# Mutations in a minibinder against a Myrtoideae Agenet domain-containing protein

Target sequence: MRFLPGQEVEIASKEEGLIGSYYVATIVKYIQNEFYLVQYKELLREDESGPLTEVIRGEDIRPTPPAKSLPTAAGFAMLDRVDALYNDGWWTGRITGKEGSTYIVHFENSGERLAFLDSDLRMHLEWINSNWIATTRRRTLLPQKQNID

Starting binder sequence: MDFEAILEDVRRRLARMDAGDSQARRRLLQEFARRMEEIFSGPLSPEQQERLEDALDRVLELVREFKRRHGLELFAAIFRRIIRRYRRRLRAQQ

In silico complex, binder last:
């Protein structure tokens, strides 16, 4: 699949150590060998002279997620995998609480629990082989007492 | 409100990090942002505001040094964005 100039995309941060985060960018141009020049929406160059640009391999680029990822009137359920809008990027975590329209999201990698409005959340979807795949809700593993031996 | 402890923690963690410590970078970003939110949840005296602004500038310098050493452009850009957001919030309180 080729991305087109001007297309809004999301960058998966694998090499930068930010697994489970997505940052919005626009395709500037195709270069070659599945590499693209992208321009980030919210991130700036070090000297702040303009938007950060990077050369990124296409396998680290995905399209904008479909509208079905957006919150509905039914909201989110406990343990749903969600992306939270956090520090101008989408960070994957799980719903572990709710109070009104505010959800508590737990981020496994850091152990942090933070509150988000439903408007700052979306269902987490995976982009695999040019398809959006919903992640199966993880079963809640309650401590199980089992006879050992 | 121990801004120097936050600065020293960032310095220590960045100094220990290498390019293969991807999860450590994510944890640092999230924990830094959480600590900043905790600080901004309460009132800050004018003296505390000045010390926090200085601490944020020094953290920015640490991020720039880290980027020069390791190149990790996206991580550095995200960290700078977080720092700039809180500097902006701090100045809006003045």

The target was an Agenet domain-containing protein from Myrtoideae, or possibly one domain of it. Helix 2 of the 94-residue binder lay against target Tyr86, Trp91 and Phe107, while helices 3 and 4 met an acidic loop spanning target Glu42 to Glu48. All structures and binding effects were computed rather than measured, and may be mistaken.

Each mutant was compared with the baseline, the best design up to that point. Mutated residues belong to the binder, and their contact partners to the target.

## Asparagine in place of Arg81

Arg81, in helix 4, formed salt bridges with Glu42 and Asp88 and rested against Leu43. Predicted affinity increased with asparagine, and this mutant became the baseline. Asn81 kept the Leu43 contact and hydrogen-bonded to Asp88 and the Glu42 backbone, suggesting that a short amide fitted here better than a long cation.

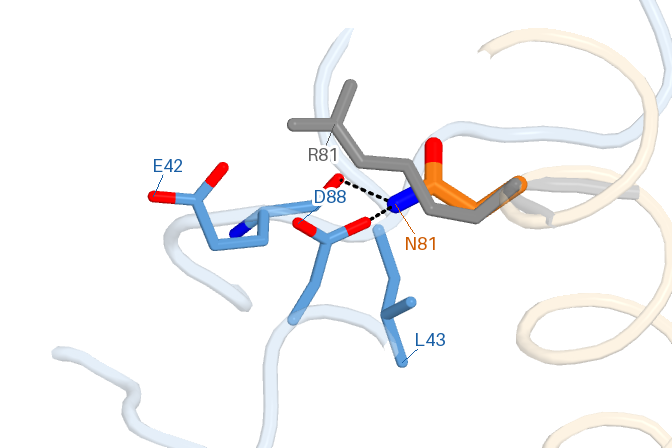
Asparagine (orange) in place of Arg81 (gray), with target Glu42, Leu43 and Asp88 (blue). Here and below, any dashes link polar atoms that lie close in one sampled model; the text counts only contacts that most of the models share.

## Tyrosine in place of Leu74, glutamate in place of Arg80

In helix 4, Leu74 touched Leu18 and Tyr40, while Arg80 lay against Glu46 and hydrogen-bonded to the Leu44 backbone. The calculation disfavored the pair, which was dropped. Tyr74 reached further, including to the Ile11 backbone, but Glu80 lost the Leu44 bond and sat near Glu46. Charge repulsion may have outweighed the added packing.

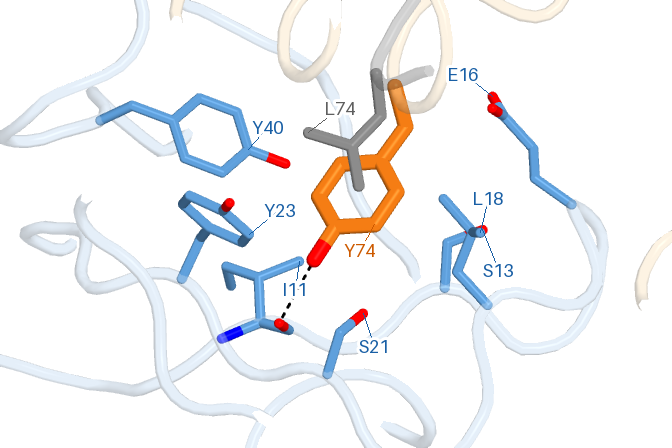
Tyrosine in place of Leu74, with target Ile11, Leu18, Tyr23 and Tyr40.

## Tryptophan in place of Phe75, lysine in place of Arg84

Phe75 grazed Leu18, and Arg84 leaned on Leu44. Predicted affinity was essentially unchanged, so the baseline stood. Trp75 only skimmed Glu15 and Leu18, and Lys84 retained the Leu44 contact; both mutations apparently preserved the original roles.

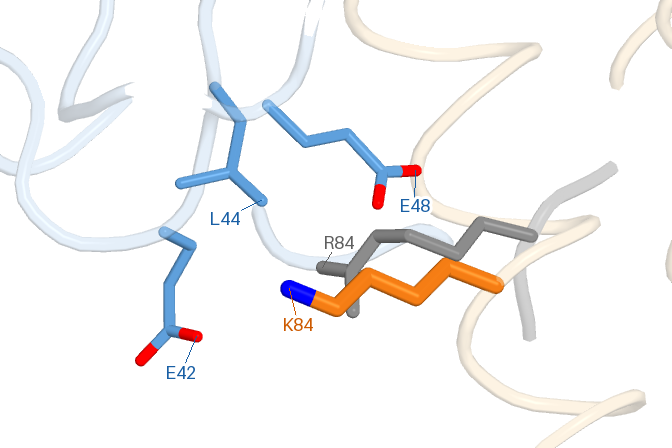
Lysine in place of Arg84, with target Glu42, Leu44 and Glu48.

## Glutamine in place of Arg26, threonine in place of Glu31

In helix 2, Arg26 contacted Trp91 and Asn109 and hydrogen-bonded to the Ile19 and Thr92 backbones; Glu31 brushed Glu112. Together the mutations were predicted to stabilize the complex, and both were kept. Gln26 traded the Thr92 bond for one to Asn109, and Thr31 hydrogen-bonded to Glu112. Replacing a like charge with a hydroxyl plausibly helped, although neither mutation was tested alone.

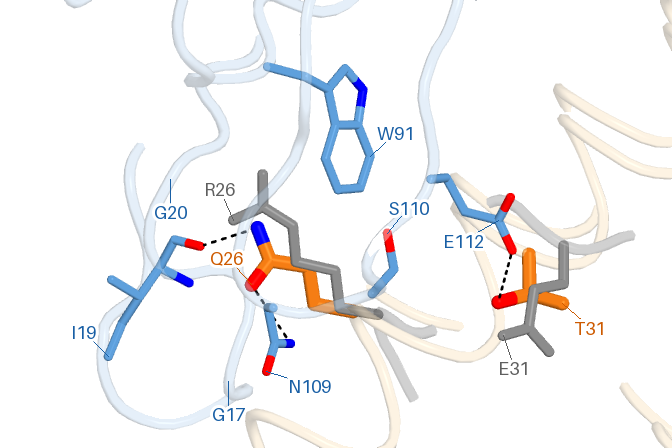
Glutamine in place of Arg26 and threonine in place of Glu31, with target Ile19, Trp91, Asn109 and Glu112.

## Aspartate in place of Glu37

Glu37, in helix 2, made only marginal contact with Tyr86. Aspartate was favored by the calculation and entered the baseline. It hydrogen-bonded to Tyr86, probably because the shorter side chain positioned its carboxylate better. Binder Arg84 and Arg85 also gained hydrogen bonds, to the target's Glu42 backbone and Asn87 respectively.

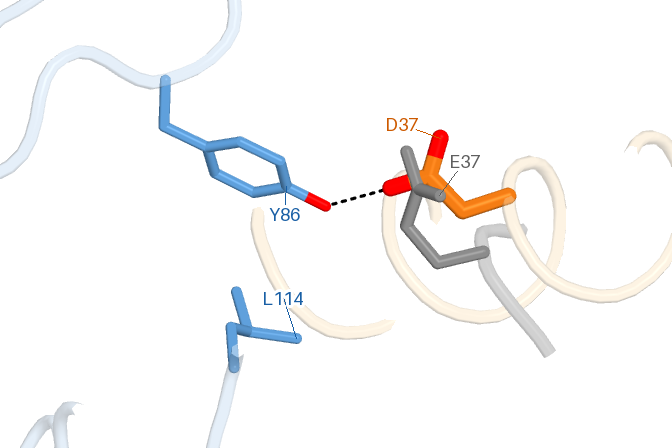
Aspartate in place of Glu37, with target Tyr86 and Leu114.

## Leucine in place of Lys67, proline in place of Arg80

Lys67, in helix 3, formed a salt bridge with Glu46, and Arg80 engaged Glu46 and the Leu44 backbone. Predicted affinity was far lower, and the mutant was discarded. Neither new residue held a consistent target contact, and binder Leu74 lost target Tyr40. Removing positive charges beside the acidic loop was probably costly, and proline, lacking a backbone NH, may also have distorted helix 4.

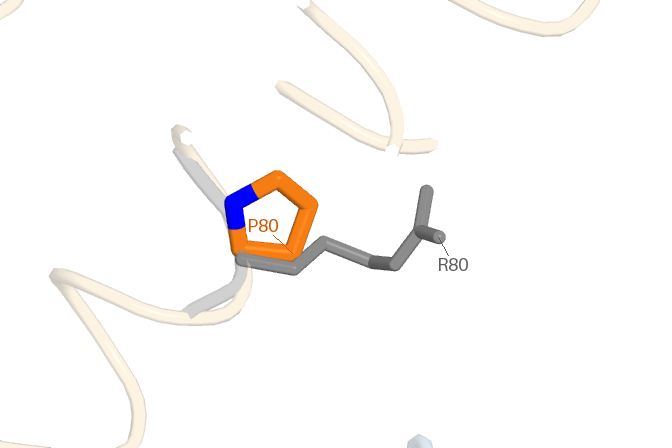
Proline in place of Arg80, with the earlier binder superimposed on the new pose.

## Phenylalanine in place of Leu74, methionine in place of Asn81

Leu74 contacted Glu16, Leu18 and Tyr40; Asn81 touched Leu43 and hydrogen-bonded to Asp88. The calculation strongly disfavored this mutant, leaving the baseline intact. Both new side chains lay against target Tyr23 and Leu43, but hydrogen bonds to Glu16 and Asp88 disappeared, as did binder Arg85's salt bridge. Depriving Asp88 of polar partners was a likely cost.

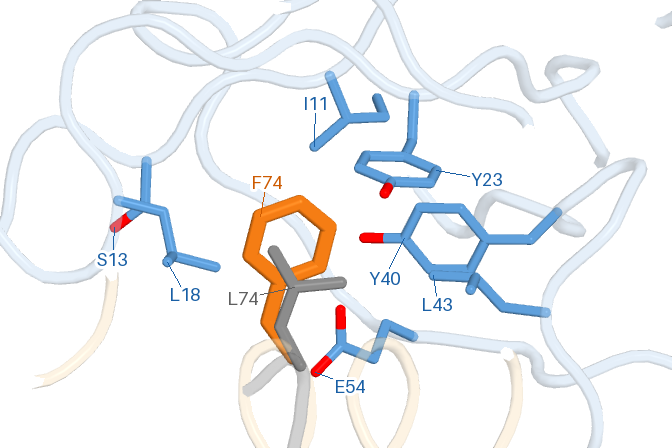
Phenylalanine in place of Leu74, with target Leu18, Tyr23, Tyr40 and Leu43.

## Tyrosine in place of Gln30

Gln30, in helix 2, sat against Phe107 and hydrogen-bonded to Ser110. With tyrosine, predicted affinity decreased, so glutamine stayed. The ring added contacts with Trp91 and Glu112, but the Ser110 bond was lost, along with that between binder Thr31 and target Glu112. Accommodating the ring's hydroxyl may have cost more than the packing returned.

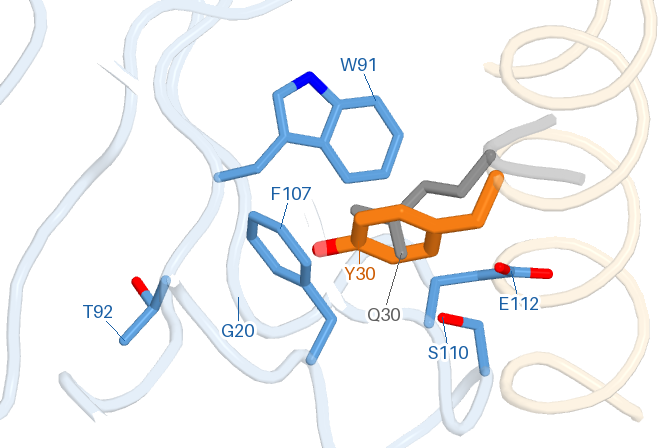
Tyrosine in place of Gln30, with target Trp91, Phe107, Ser110 and Glu112.

## Tyrosine in place of Phe75

Phe75 lay just within reach of Glu16 and Leu18. The calculation was indifferent to tyrosine, which was not retained. Tyr75 made only glancing contact with Glu15 and Leu18, consistent with a peripheral position.

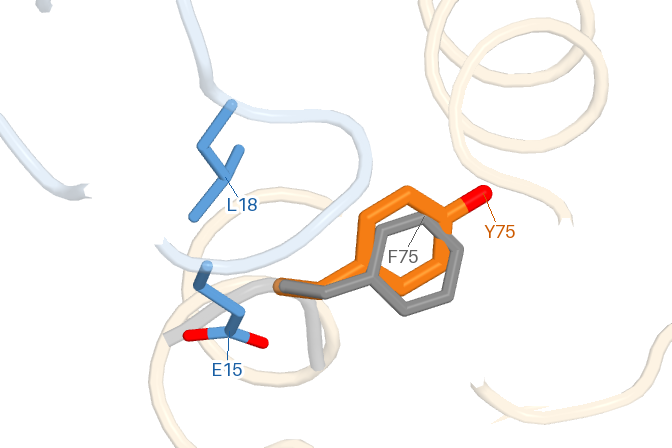
Tyrosine in place of Phe75, with target Glu15 and Leu18.

## Glutamine in place of Arg27, valine in place of Asn81

Arg27 touched Ser110, while Asn81 met Leu43 and hydrogen-bonded to Asp88. The pair was predicted to destabilize the complex greatly and was rejected. Gln27 gained a bond to the Asn109 backbone; Val81 abutted Leu43 and Asp88 without hydrogen bonding. A nonpolar group beside Asp88 was again the likely problem, though the loss of Arg27 could have contributed.

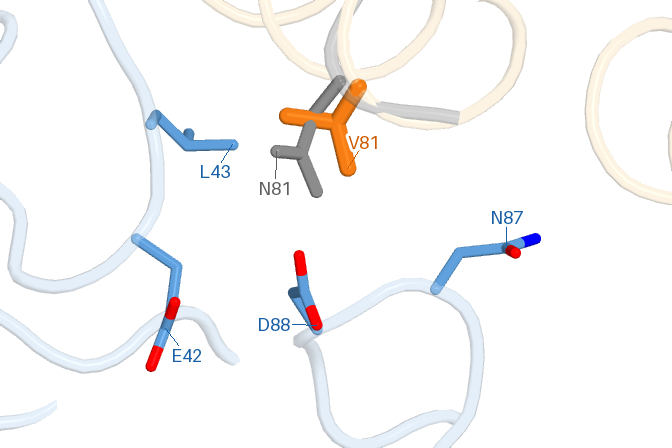
Valine in place of Asn81, with target Glu42, Leu43, Asn87 and Asp88.

## Leucine in place of Ile82

Ile82, in helix 4, rested on Asn87. Predicted affinity held steady, and isoleucine remained. Leu82 kept that contact and added a hydrogen bond through its own backbone, so either isomer seemed adequate.

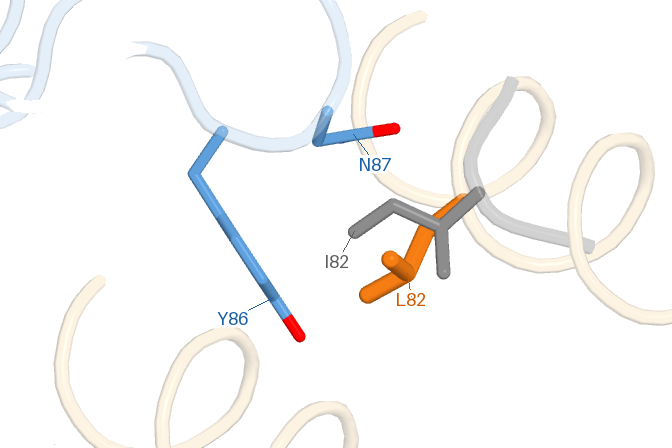
Leucine in place of Ile82, with target Tyr86 and Asn87.

## Arginine in place of Gln26, alanine in place of Leu72

Gln26 touched Trp91 and hydrogen-bonded to Asn109; Leu72, in a loop, grazed Glu16. The mutant was neither favored nor disfavored by the calculation and was set aside. Arg26 contacted Trp91 and Ser110, and Ala72 scarcely reached Glu15. Tolerance of the restored arginine hinted that Thr31 had mattered more in the earlier pair.

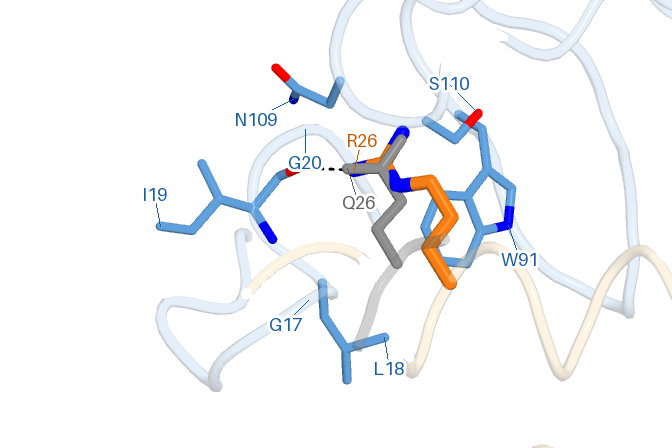
Arginine in place of Gln26, with target Trp91, Asn109 and Ser110.

## Glycine in place of Gln23

Binder Gln23, in helix 2, lay against Asn109. Removing its side chain left predicted affinity about the same, and the baseline was retained. Gly23 kept only a trace of the contact, which presumably contributed little.

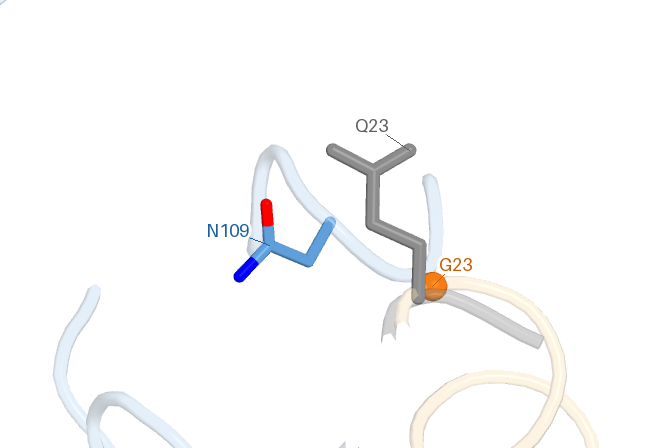
Glycine in place of Gln23, with target Asn109.

## Methionine in place of Arg80

Arg80 hydrogen-bonded to the Leu44 backbone and ran alongside Glu46. Predicted affinity was lower with methionine, so arginine was kept. Met80 still touched Glu46 but lacked the bond. This single mutation suggested that arginine's charged, hydrogen-donating tip mattered beyond simple packing, in line with the glutamate and proline mutants.

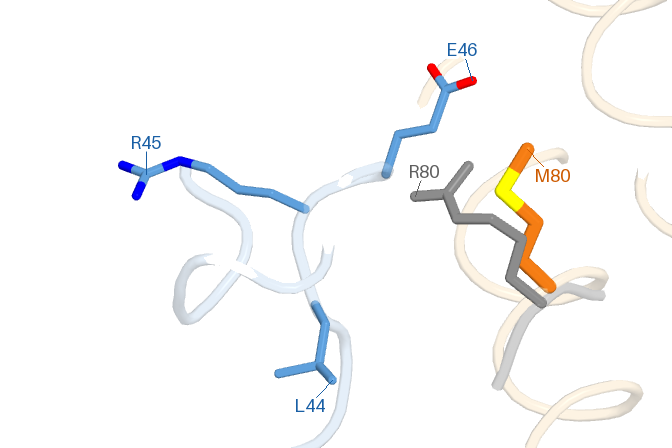
Methionine in place of Arg80, with target Leu44, Arg45 and Glu46.

## Glutamate in place of both Gln30 and Thr31

Gln30 contacted Phe107 and Ser110, and Thr31 hydrogen-bonded to Glu112. Little change in complex stability was predicted, and neither mutation was adopted. Glu30 reached Trp91 and hydrogen-bonded to Asn109 and Ser110, whereas Glu31 returned a negative charge to Glu112's vicinity. The effects may have cancelled.

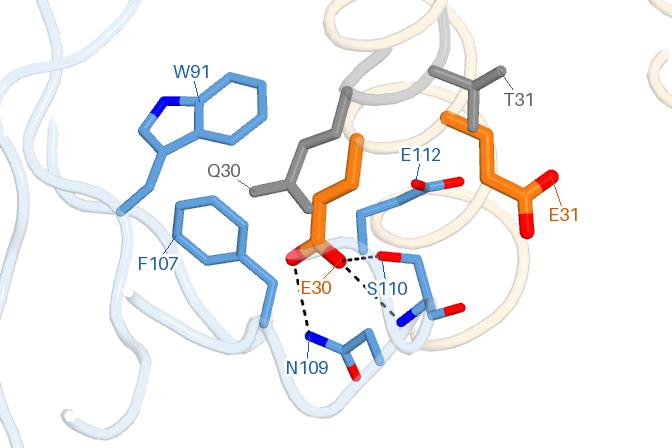
Glutamate in place of Gln30 and Thr31, with target Trp91, Asn109, Ser110 and Glu112.

## Tyrosine in place of Gln23, phenylalanine in place of Gln30

Gln23 touched Asn109; Gln30 met Phe107 and hydrogen-bonded to Ser110. Predicted affinity was higher, and both mutations joined the baseline. Binder Tyr23 stayed on Asn109, while Phe30 nestled among Tyr86, Trp91, Phe107, Ser110 and Glu112. Unlike Tyr30 earlier, it reached Tyr86 and left binder Thr31's hydrogen bond intact, although binder Asp37 lost its bond to Tyr86. A ring without a hydroxyl may have suited this aromatic patch, but its effect was not separated from that of binder Tyr23.

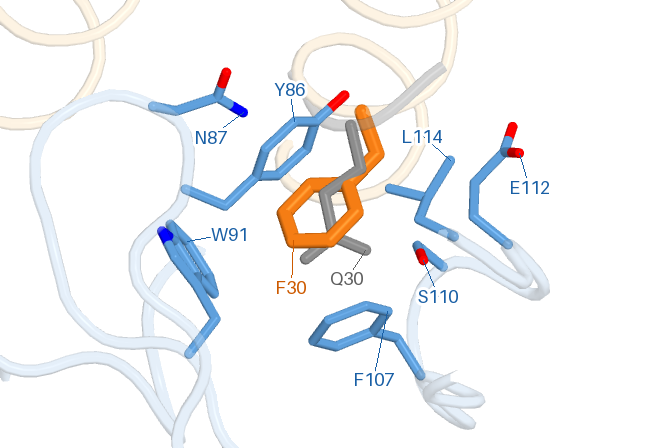
Phenylalanine in place of Gln30, with target Tyr86, Trp91, Phe107, Ser110 and Glu112.

## Glutamate in place of Gln26, isoleucine in place of Ala33

Gln26 leaned on Trp91, and Ala33 lightly brushed Tyr86 and Asn87. The mutations were predicted to destabilize the complex and were dropped. Glu26 added a hydrogen bond to Asn109 and Ile33 pressed against Tyr86, but binder Thr31 lost its Glu112 bond and binder Arg34 its Leu114 contact. Added bulk may have shifted helix 2, though the contacts did not settle the cause.

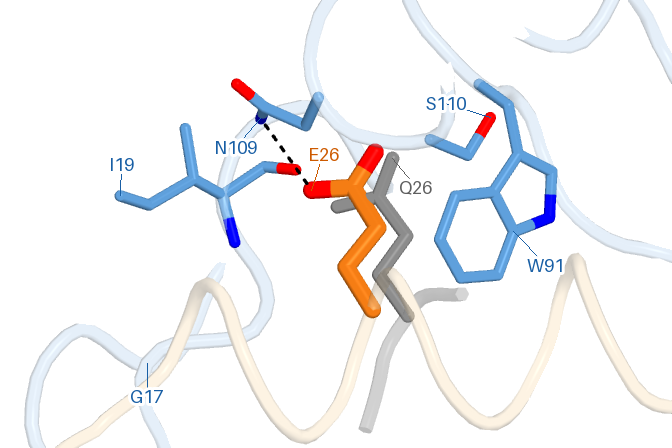
Glutamate in place of Gln26, with target Trp91, Asn109 and Ser110.

## The final design and the target's preferences

Best binder sequence: MDFEAILEDVRRRLARMDAGDSYARQRLLFTFARRMDEIFSGPLSPEQQERLEDALDRVLELVREFKRRHGLELFAAIFRNIIRRYRRRLRAQQ

This design carried tyrosine in place of Gln23, glutamine in place of Arg26, phenylalanine in place of Gln30, threonine in place of Glu31, aspartate in place of Glu37 and asparagine in place of Arg81. Its predicted affinity was far higher than the starting design's, and its interface was modelled with confidence.

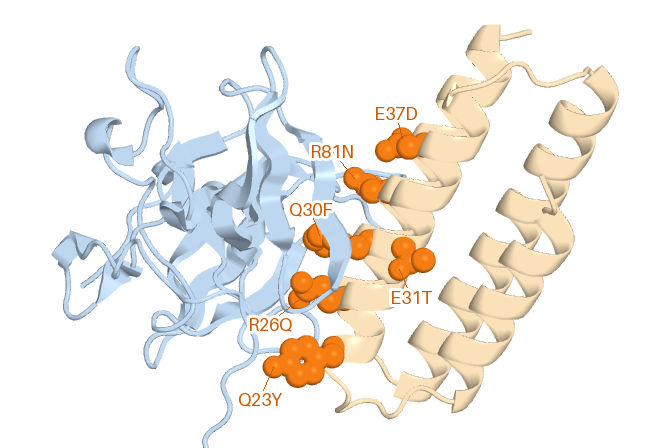
The final complex, with the target pale blue, the binder pale orange and the mutated side chains as orange spheres.

On binder helix 2, the predictions favored phenylalanine at 30 against the target's aromatic patch and a small, neutral hydrogen-bonding residue at 31 beside target Glu112, though each arrived with a second mutation. Aspartate was preferred to glutamate at 37. Binder Arg34, never varied, supplied a salt bridge to Glu112.

On helices 3 and 4, the favored design set aliphatic Leu74 and Ile78 against the target's Leu18, Tyr23, Tyr40 and Leu43. It met target Glu46 with positively charged Lys67 and Arg80, and target Asp88 with Arg85 and a short amide at 81. Binder positions 23, 72, 75, 82 and 84 tolerated the replacements tried.

The predictions argued against removing Arg80 or placing tyrosine at 30. With less certainty, because the mutations were paired, they also disfavored nonpolar residues at 81, aromatic rings at 74, proline within helix 4, and glutamate at 26 combined with isoleucine at 33. Extra packing was generally a poor exchange when it cost the target's acidic residues their polar partners.